The target is a LysR family transcriptional regulator from an unclassified Marinomonas.

Target sequence: MQLDDILKLDIKLLVAFATIMEEGSVSRAAEKLGVTQPALSKSLQRLRELFKDSLFTRQAYGLTPTARASELHDLIQPILSSLSELMSSKYLGFKKPRSPL

Starting nanobody, numbered sequentially along its chain: QVQLQESGGGLVQAGGSLRLSCAASGHTSSINATGWFRQAPGKEREFVGAISYTGRTISYADSVKDRFTISRDNAKNTVYLEMNNLKPEDTAVYYCAAILLLSIMSRDESSYNYWGQGTQVTVSS

The two are predicted to dock like this:
Amino acid sequence: MQLDDILKLDIKLLVAFATIMEEGSVSRAAEKLGVTQPALSKSLQRLRELFKDSLFTRQAYGLTPTARASELHDLIQPILSSLSELMSSKYLGFKKPRSPL
Amino acid sequence: QVQLQESGGGLVQAGGSLRLSCAASGHTSSINATGWFRQAPGKEREFVGAISYTGRTISYADSVKDRFTISRDNAKNTVYLEMNNLKPEDTAVYYCAAILLLSIMSRDESSYNYWGQGTQVTVSS
Repeated sequence: MQLDDILKLDIKLLVAFATIMEEGSVSRAAEKLGVTQPALSKSLQRLRELFKDSLFTRQAYGLTPTARASELHDLIQPILSSLSELMSSKYLGFKKPRSPL
Repeated sequence: QVQLQESGGGLVQAGGSLRLSCAASGHTSSINATGWFRQAPGKEREFVGAISYTGRTISYADSVKDRFTISRDNAKNTVYLEMNNLKPEDTAVYYCAAILLLSIMSRDESSYNYWGQGTQVTVSS
């Protein structure tokens, strides 16, 4: 793995991917993220280029993840969970506790 | 969709121990944290403890700290609640619940997206 390859990774793309996986719909995921559907569709296109896979296929009743998308989601889960822990008040020195764990 | 199923509840004498399991199925790759809550008859449901998906962050209610231990086995998609030195006031229905990747771990039940059906724990004196 090259350092340049890691630098292609955009946290916003990982969040977009995870949200589409959870919602099963680009329109619902866009609503949840507070972005337009065309903007999220562009993020999905970038994800497809990055991972060289369609990631989702359209079925009669919504989006179905590909086998590759499911494998990627498994790899991304601990990454996003660690980022969420990193952003907790425990590590942010200027943030006051408002929702203690 | 994530489905959660608690198991391991039952009747136990005061001072005894019990281990609850929370098995997750479905879209388990969406889980960021799993929490345990309990509801005694006539009382509001209360936070017991929670564990992050990574297992690095664990939080407990003061009333159960030092007696209860939460752990997880990600290979089995299962979170455990080990309850030691049980007291009659621990009698309740115990629920597990899950928070998704885009939300932070919380003591607030409104933050949890999916809930199990609950398992009864009864502690007799």

All structures and changes in binding described here come from a model's predictions for each variant, not from measurements.

What happens when the binder takes two swaps, Ser30 to Glu in CDR1 and Tyr53 to Gln in CDR2? Ser30 only grazes the target's Glu22, His73 and Gln77, while Tyr53 rests against its Gln77, Pro78 and Ser81.

Result: The candidate ranks far lower, so the starting design remains the reference, the design to beat. The model cannot place the new binder with confidence. Losing the aromatic ring's packing is a plausible cause, but the added charge may also matter.

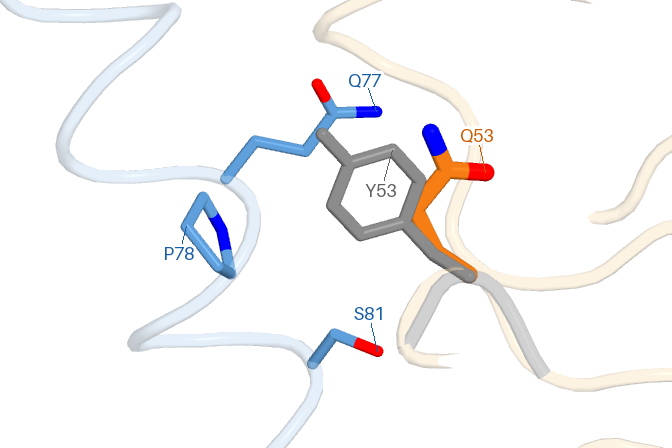
Binder Tyr53 to Gln, overlaid on the earlier pose, with the old side chain gray, the new one orange, and target Gln77, Pro78 and Ser81 blue. Here and below, any dashes link polar atoms that lie close in one sampled model; a bond that most other predictions lack is treated as absent in the text.

How does Leu102 to Met fare in the binder's CDR3, where the leucine lies against target Thr19?

Result: This swap is predicted to be very damaging, and no reliable binding arrangement emerges. Both residues are hydrophobic, so the site may prefer leucine's compact, branched shape to a longer, more flexible chain.

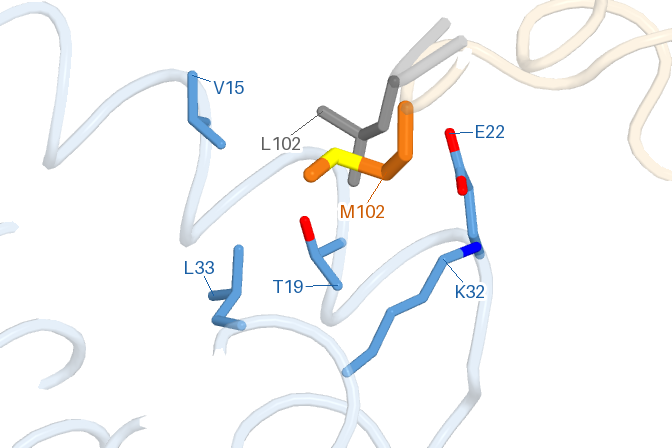
Binder Leu102 to Met, with target Val15, Thr19 and Glu22.

In CDR1, the binder's His27 makes only glancing contact with target Met21. What does His27 to Val do?

Result: The candidate is a better predicted binder and becomes the reference. Val27 just brushes target His73. Nearby, binder Ser29 gains a hydrogen bond to target His73 and packing against Asp74, while losing a backbone hydrogen bond to Gln77. The benefit may come from how the loop settles more than from valine's own contact.

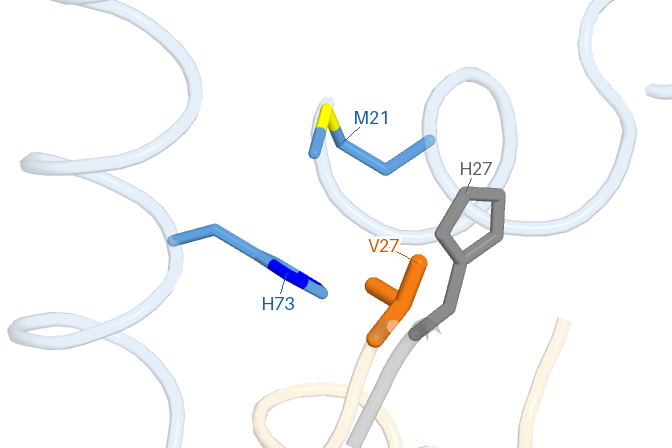
Binder His27 to Val, beside target Met21 and His73.

What follows from pairing Tyr53 to Phe in CDR2 with Ser106 to Thr in CDR3? The binder's tyrosine lies on target Gln77, Pro78 and Ser81, and its serine has no lasting partner.

Result: The pair is predicted to bind more tightly, and both swaps join the reference. Phe53 keeps the same packing, which suggests that the hydroxyl is dispensable. Thr106 reaches target Pro100, and binder Ser59 now meets target Leu101. Either swap, or both, could supply the gain.

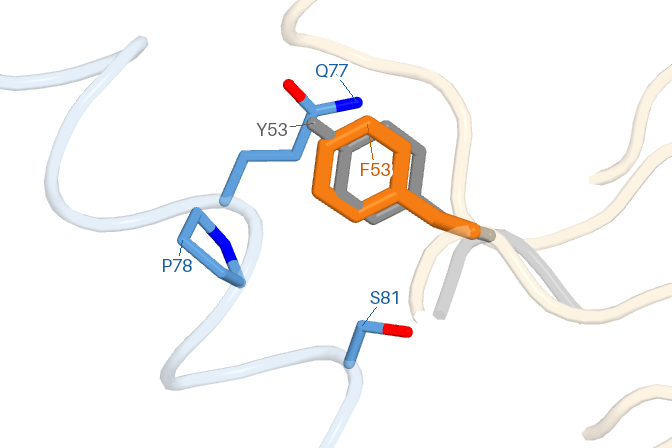
Binder Tyr53 to Phe, with target Gln77, Pro78 and Ser81.

Binder Asn32, in CDR1, hydrogen-bonds to target Ser81 and Ser84, while binder Leu102 now touches target Val15 and Thr19. How do Asn32 to Arg and Leu102 to Met do together?

Result: This is a far poorer predicted binder, with no dependable placement on the target. The methionine was already damaging alone, so this candidate says little about the arginine.

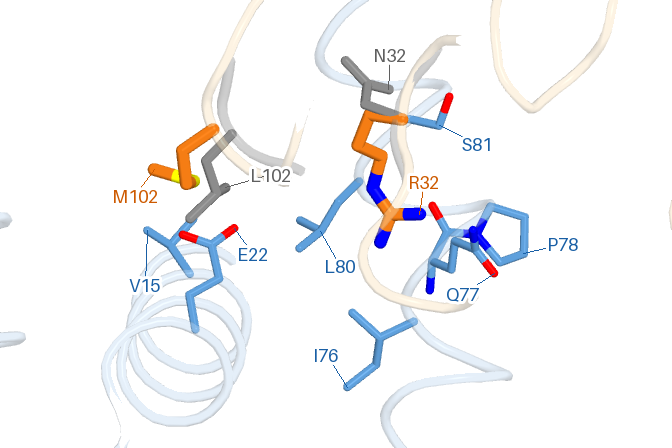
Binder Leu102 to Met and Asn32 to Arg, overlaid on the earlier pose near target Val15, Glu22, Gln77 and Ser81.

What if Asn32 to Arg comes with Thr57 to Leu in CDR2? The binder's asparagine bonds to target Ser81 and Ser84, and its threonine to target Glu85.

Result: The candidate ranks far below the reference, and its position is uncertain. Leucine cannot replace threonine's side-chain hydrogen bond, and arginine is much longer than asparagine, so both polar contact sites may suffer.

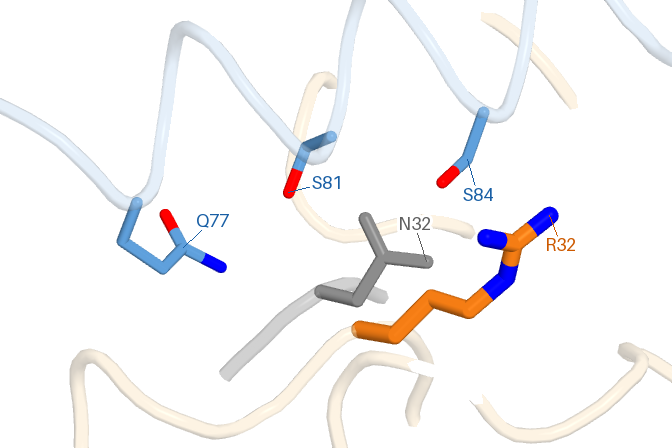
Binder Asn32 to Arg, with target Gln77, Ser81 and Ser84.

Within CDR3, what comes of Leu101 to Ile plus Met105 to Phe? The binder's Leu101 sits against target Gln77 and Leu80, and its Met105 against the target's own Leu101.

Result: Predicted binding is much weaker. Ile101 keeps the leucine's partners, but Phe105 finds no stable contact. Binder Asn32 and Thr106 lose their packing on target Ser81 and Pro100 respectively, although binder Ser29 picks up target Gln77. The altered shapes may disturb the wider fit, with neither swap singled out.

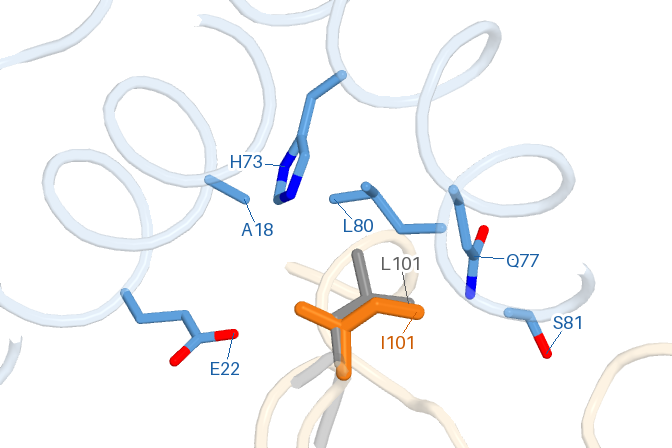
Binder Leu101 to Ile, with target Ala18, Gln77 and Leu80.

What does Asn32 to Arg do by itself, replacing the binder side chain that nestles against target Ser81 and bonds to both it and Ser84?

Result: The lone swap is predicted to be severely damaging, and the model finds no convincing complex. Arginine here is therefore enough to cause a large loss. A short amide probably suits these two small hydroxyl groups in a way that a long, charged chain cannot.

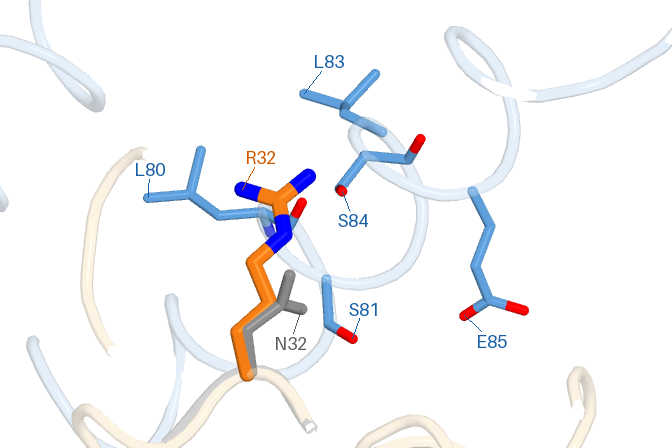
Binder Asn32 to Arg, overlaid on the earlier pose beside target Leu80, Ser81, Ser84 and Glu85.

Binder Ser29, in CDR1, hydrogen-bonds to target His73 and lies against both His73 and Asp74. How does Ser29 to Tyr compare?

Result: It ranks far lower, with no trustworthy pose to inspect. Serine sits close to the target helix, and there may be too little room for a large ring.

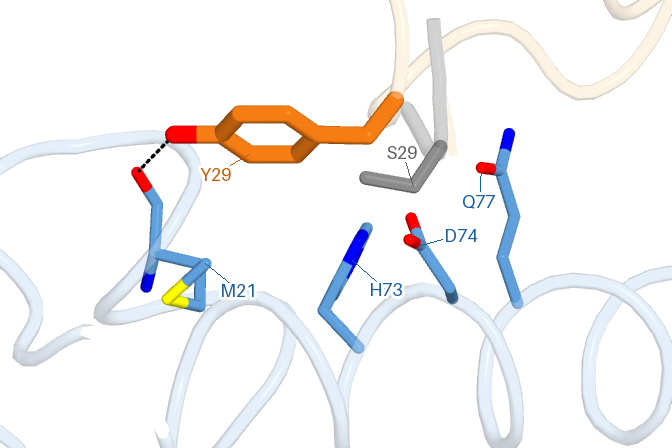
Binder Ser29 to Tyr, with target Met21, His73, Asp74 and Gln77.

What is the effect of Leu100 to Arg in CDR3, where the binder's leucine leans on target Glu22?

Result: The swap is predicted to be tolerated, ranking about level with the reference, and is not carried forward. Arg100 forms a salt bridge with target Glu22 but also approaches the target's positively charged Lys32, so attraction and repulsion may roughly cancel. Binder Ser29 adds contact with target Gln77.

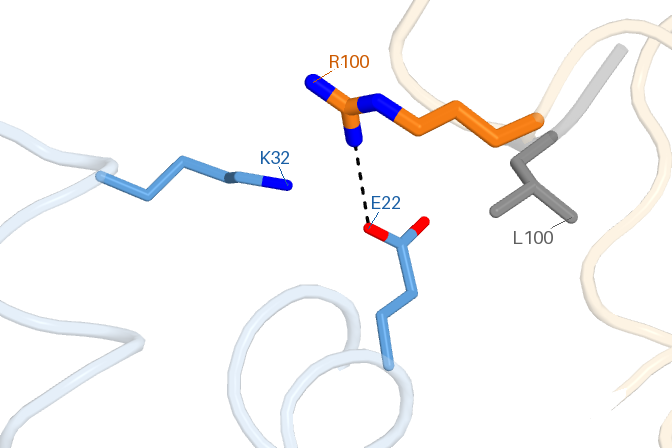
Binder Leu100 to Arg, with target Glu22 and Lys32.

How does CDR1 respond to Ser29 to Thr together with Ile31 to Thr? Binder Ser29 contacts target His73 and Asp74, and binder Ile31 makes a backbone hydrogen bond to target Gln77.

Result: The candidate is predicted to bind much more weakly. Yet Thr31 keeps the backbone bond, Thr29 adds a backbone bond to target His73 and packing on Gln77, and binder Arg107 reaches target Pro100. These contacts do not explain the loss.

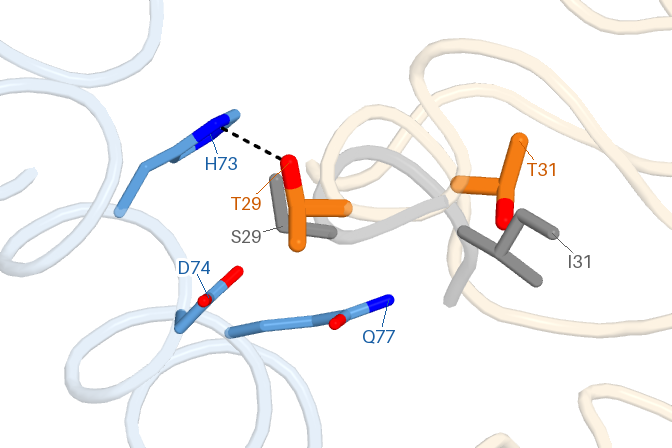
Binder Ser29 to Thr and Ile31 to Thr, with target His73, Asp74 and Gln77.

What happens when Val27 to Leu in CDR1 accompanies Leu100 to Arg in CDR3? The binder's valine only skims target His73, and its Leu100 rests on target Glu22.

Result: This candidate ranks higher and becomes the reference. Leu27 packs against target Met21 and His73, while Arg100 lies along target Glu22 and forms a salt bridge with it, still near Lys32. Binder Thr106 loses touch with target Pro100. Since the arginine alone made little difference, leucine's longer reach is the likelier source of the gain, though the two may cooperate.

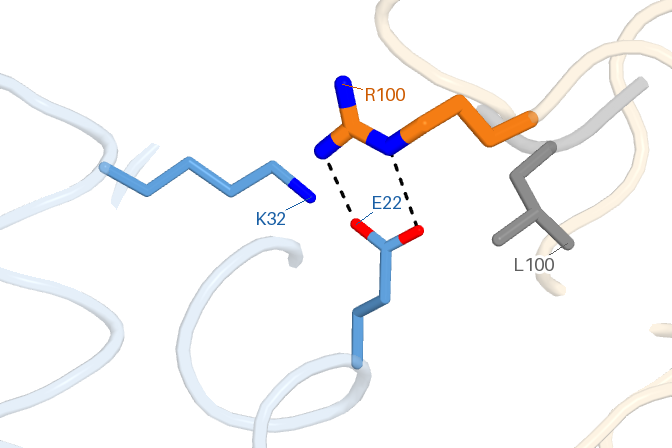
Binder Leu100 to Arg, beside target Glu22 and Lys32.

In the binder's CDR3, Arg107 touches target Leu101, while Tyr112 has no consistent target contact. What do Arg107 to Glu and Tyr112 to Val bring?

Result: They give a poorer predicted binder, and the pose shifts. Glu107 now meets target Lys96. Binder Ser30 packs against target Glu22, binder Ser52 bonds to target Glu85, and binder Arg100 gains a salt bridge with target Glu23. The new contacts apparently do not make up for the altered fit, and either swap could be responsible.

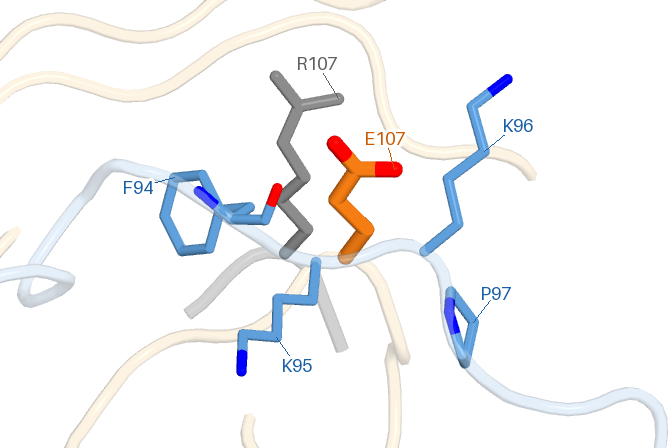
Binder Arg107 to Glu, with the earlier binder overlaid on the new pose near target Phe94, Lys95, Lys96 and Pro97.

Where does a candidate with Ser29 to Asp and Thr57 to Ile rank? The binder's serine hydrogen-bonds to target His73 beside Asp74, and its threonine to target Glu85.

Result: It ranks far lower. Asp29 still bonds to target His73, but brings a negative charge close to Asp74. Ile57 touches target Glu85 and Leu101 without the former hydrogen bond. Charge repulsion and the lost bond are both plausible costs.

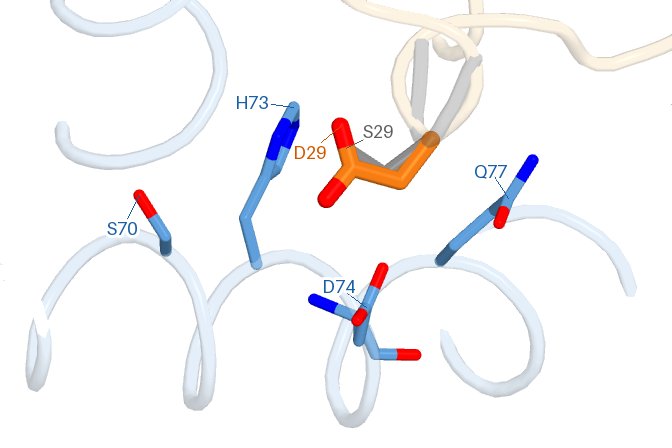
Binder Ser29 to Asp, with target Ser70, His73, Asp74 and Gln77.

And if Ser29 to Asp is paired with Leu101 to Arg? In the reference, binder Ser29 adjoins target His73 and Asp74, and binder Leu101 covers target Gln77 and Leu80.

Result: The combination is predicted to be highly damaging, leaving the binder's placement unresolved. It may suffer from setting one acid beside another, from putting a charge against target Leu80, or from both.

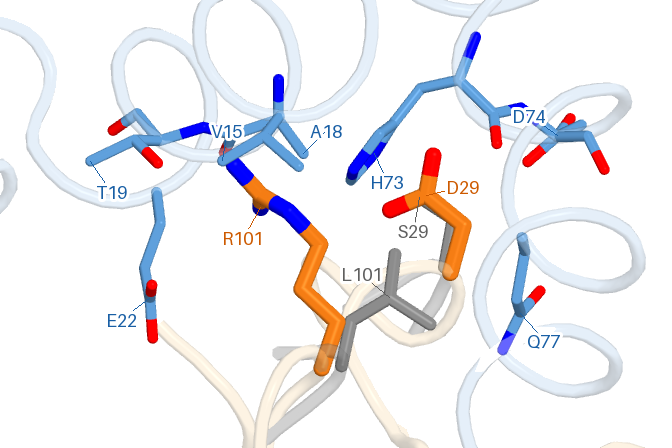
Binder Leu101 to Arg and Ser29 to Asp, overlaid on the earlier pose near target Ala18, Glu22, His73, Asp74 and Gln77.

What about Ser30 to Asp with Arg100 to Asn? Binder Ser30 lightly touches target Glu22, His73 and Gln77, while binder Arg100 holds the salt bridge to that same glutamate.

Result: Much weaker binding is predicted, and no clear pose emerges. The swaps remove a positive charge and add a negative one near target Glu22, which probably makes that patch less welcoming.

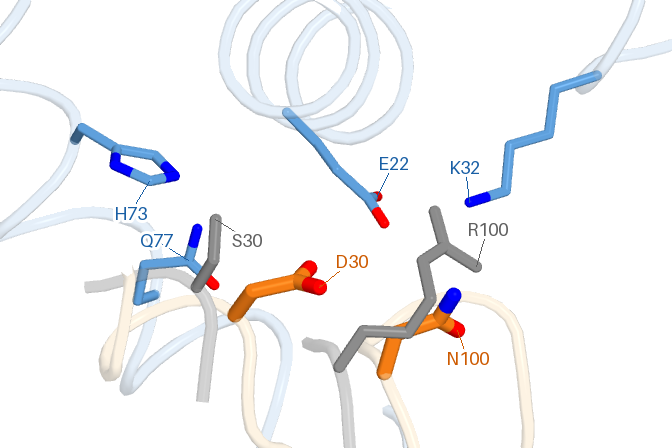
Binder Arg100 to Asn and Ser30 to Asp, with target Glu22, Lys32, His73 and Gln77.

Binder Thr28, in CDR1, makes a backbone hydrogen bond to target Gln77, and binder Leu101 presses on target Gln77 and Leu80. How do Thr28 to Ile and Leu101 to Val fare?

Result: The candidate is a much poorer predicted binder, too uncertainly placed for its contacts to be read. Valine may be too short to fill the leucine's space, although an effect of isoleucine on CDR1 cannot be excluded.

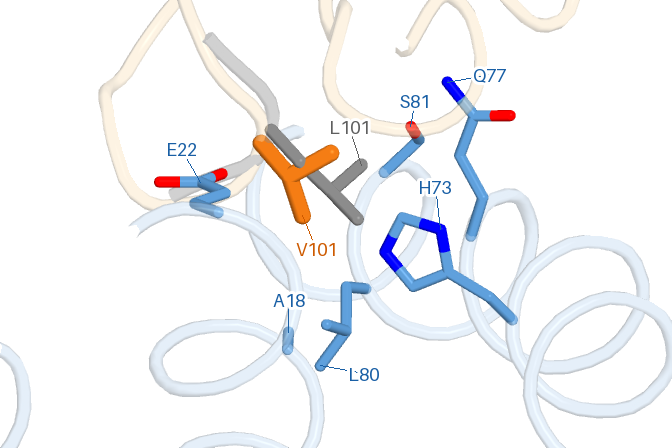
Binder Leu101 to Val, with target Ala18, Gln77 and Leu80.

What do Phe53 to Leu and Arg100 to Tyr do together? The binder's phenylalanine spans target Gln77, Pro78 and Ser81, and its arginine pairs with target Glu22.

Result: The pair ranks far below the reference. Leu53 no longer reaches target Pro78, and Tyr100 touches target Glu22 without a salt bridge. Target Glu85 loses its hydrogen bond to binder Thr57 and gains one to binder Ser52. Since uncharged leucine served about as well as arginine at position 100, the missing ring at 53 is a reasonable suspect, but neither swap is tested alone.

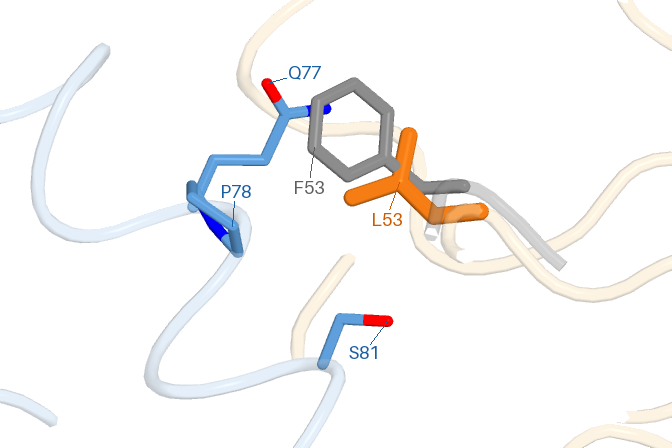
Binder Phe53 to Leu, with target Gln77, Pro78 and Ser81.

The best design overall carries His27 to Leu (by way of Val), Tyr53 to Phe, Leu100 to Arg and Ser106 to Thr. It ranks far higher than the starting nanobody, and its interface is predicted with moderate confidence.

Final sequence: QVQLQESGGGLVQAGGSLRLSCAASGLTSSINATGWFRQAPGKEREFVGAISFTGRTISYADSVKDRFTISRDNAKNTVYLEMNNLKPEDTAVYYCAAIRLLSIMTRDESSYNYWGQGTQVTVSS

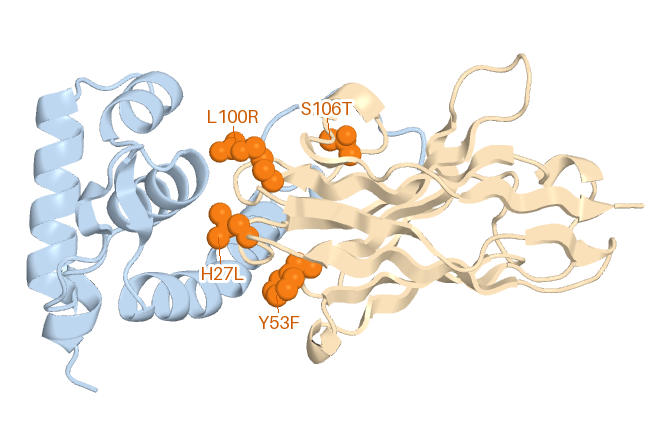
The whole final complex, with the target pale blue, the binder pale orange and the side chains that differ from the start as orange spheres.

The predictions favor a binder that follows the target's helical surface from His73 to Glu85. In CDR1, that means leucine at 27 against target Met21 and His73, a small serine at 29, backbone bonds from 28 and 31 to target Gln77, and asparagine at 32 for target Ser81 and Ser84. In CDR2, they favor an aromatic ring at 53 over target Pro78, with binder Thr54, Arg56 and Thr57 supplying polar partners for target Glu85. In CDR3, leucines at 101 and 102 suit target Leu80 and Val15 respectively, while position 100 accepts leucine or arginine beside target Glu22.

The clearest things to avoid in the binder are tyrosine at 29, arginine at 32 and methionine at 102, each predicted to be very damaging alone. Paired swaps also argue, less directly, against acidic residues at 29 or 30, hydrophobic ones at 57, losing the ring at 53 and replacing the leucine at 101. Across these candidates, the predictions seem to favor side chains of fitting size and shape over simply adding contacts.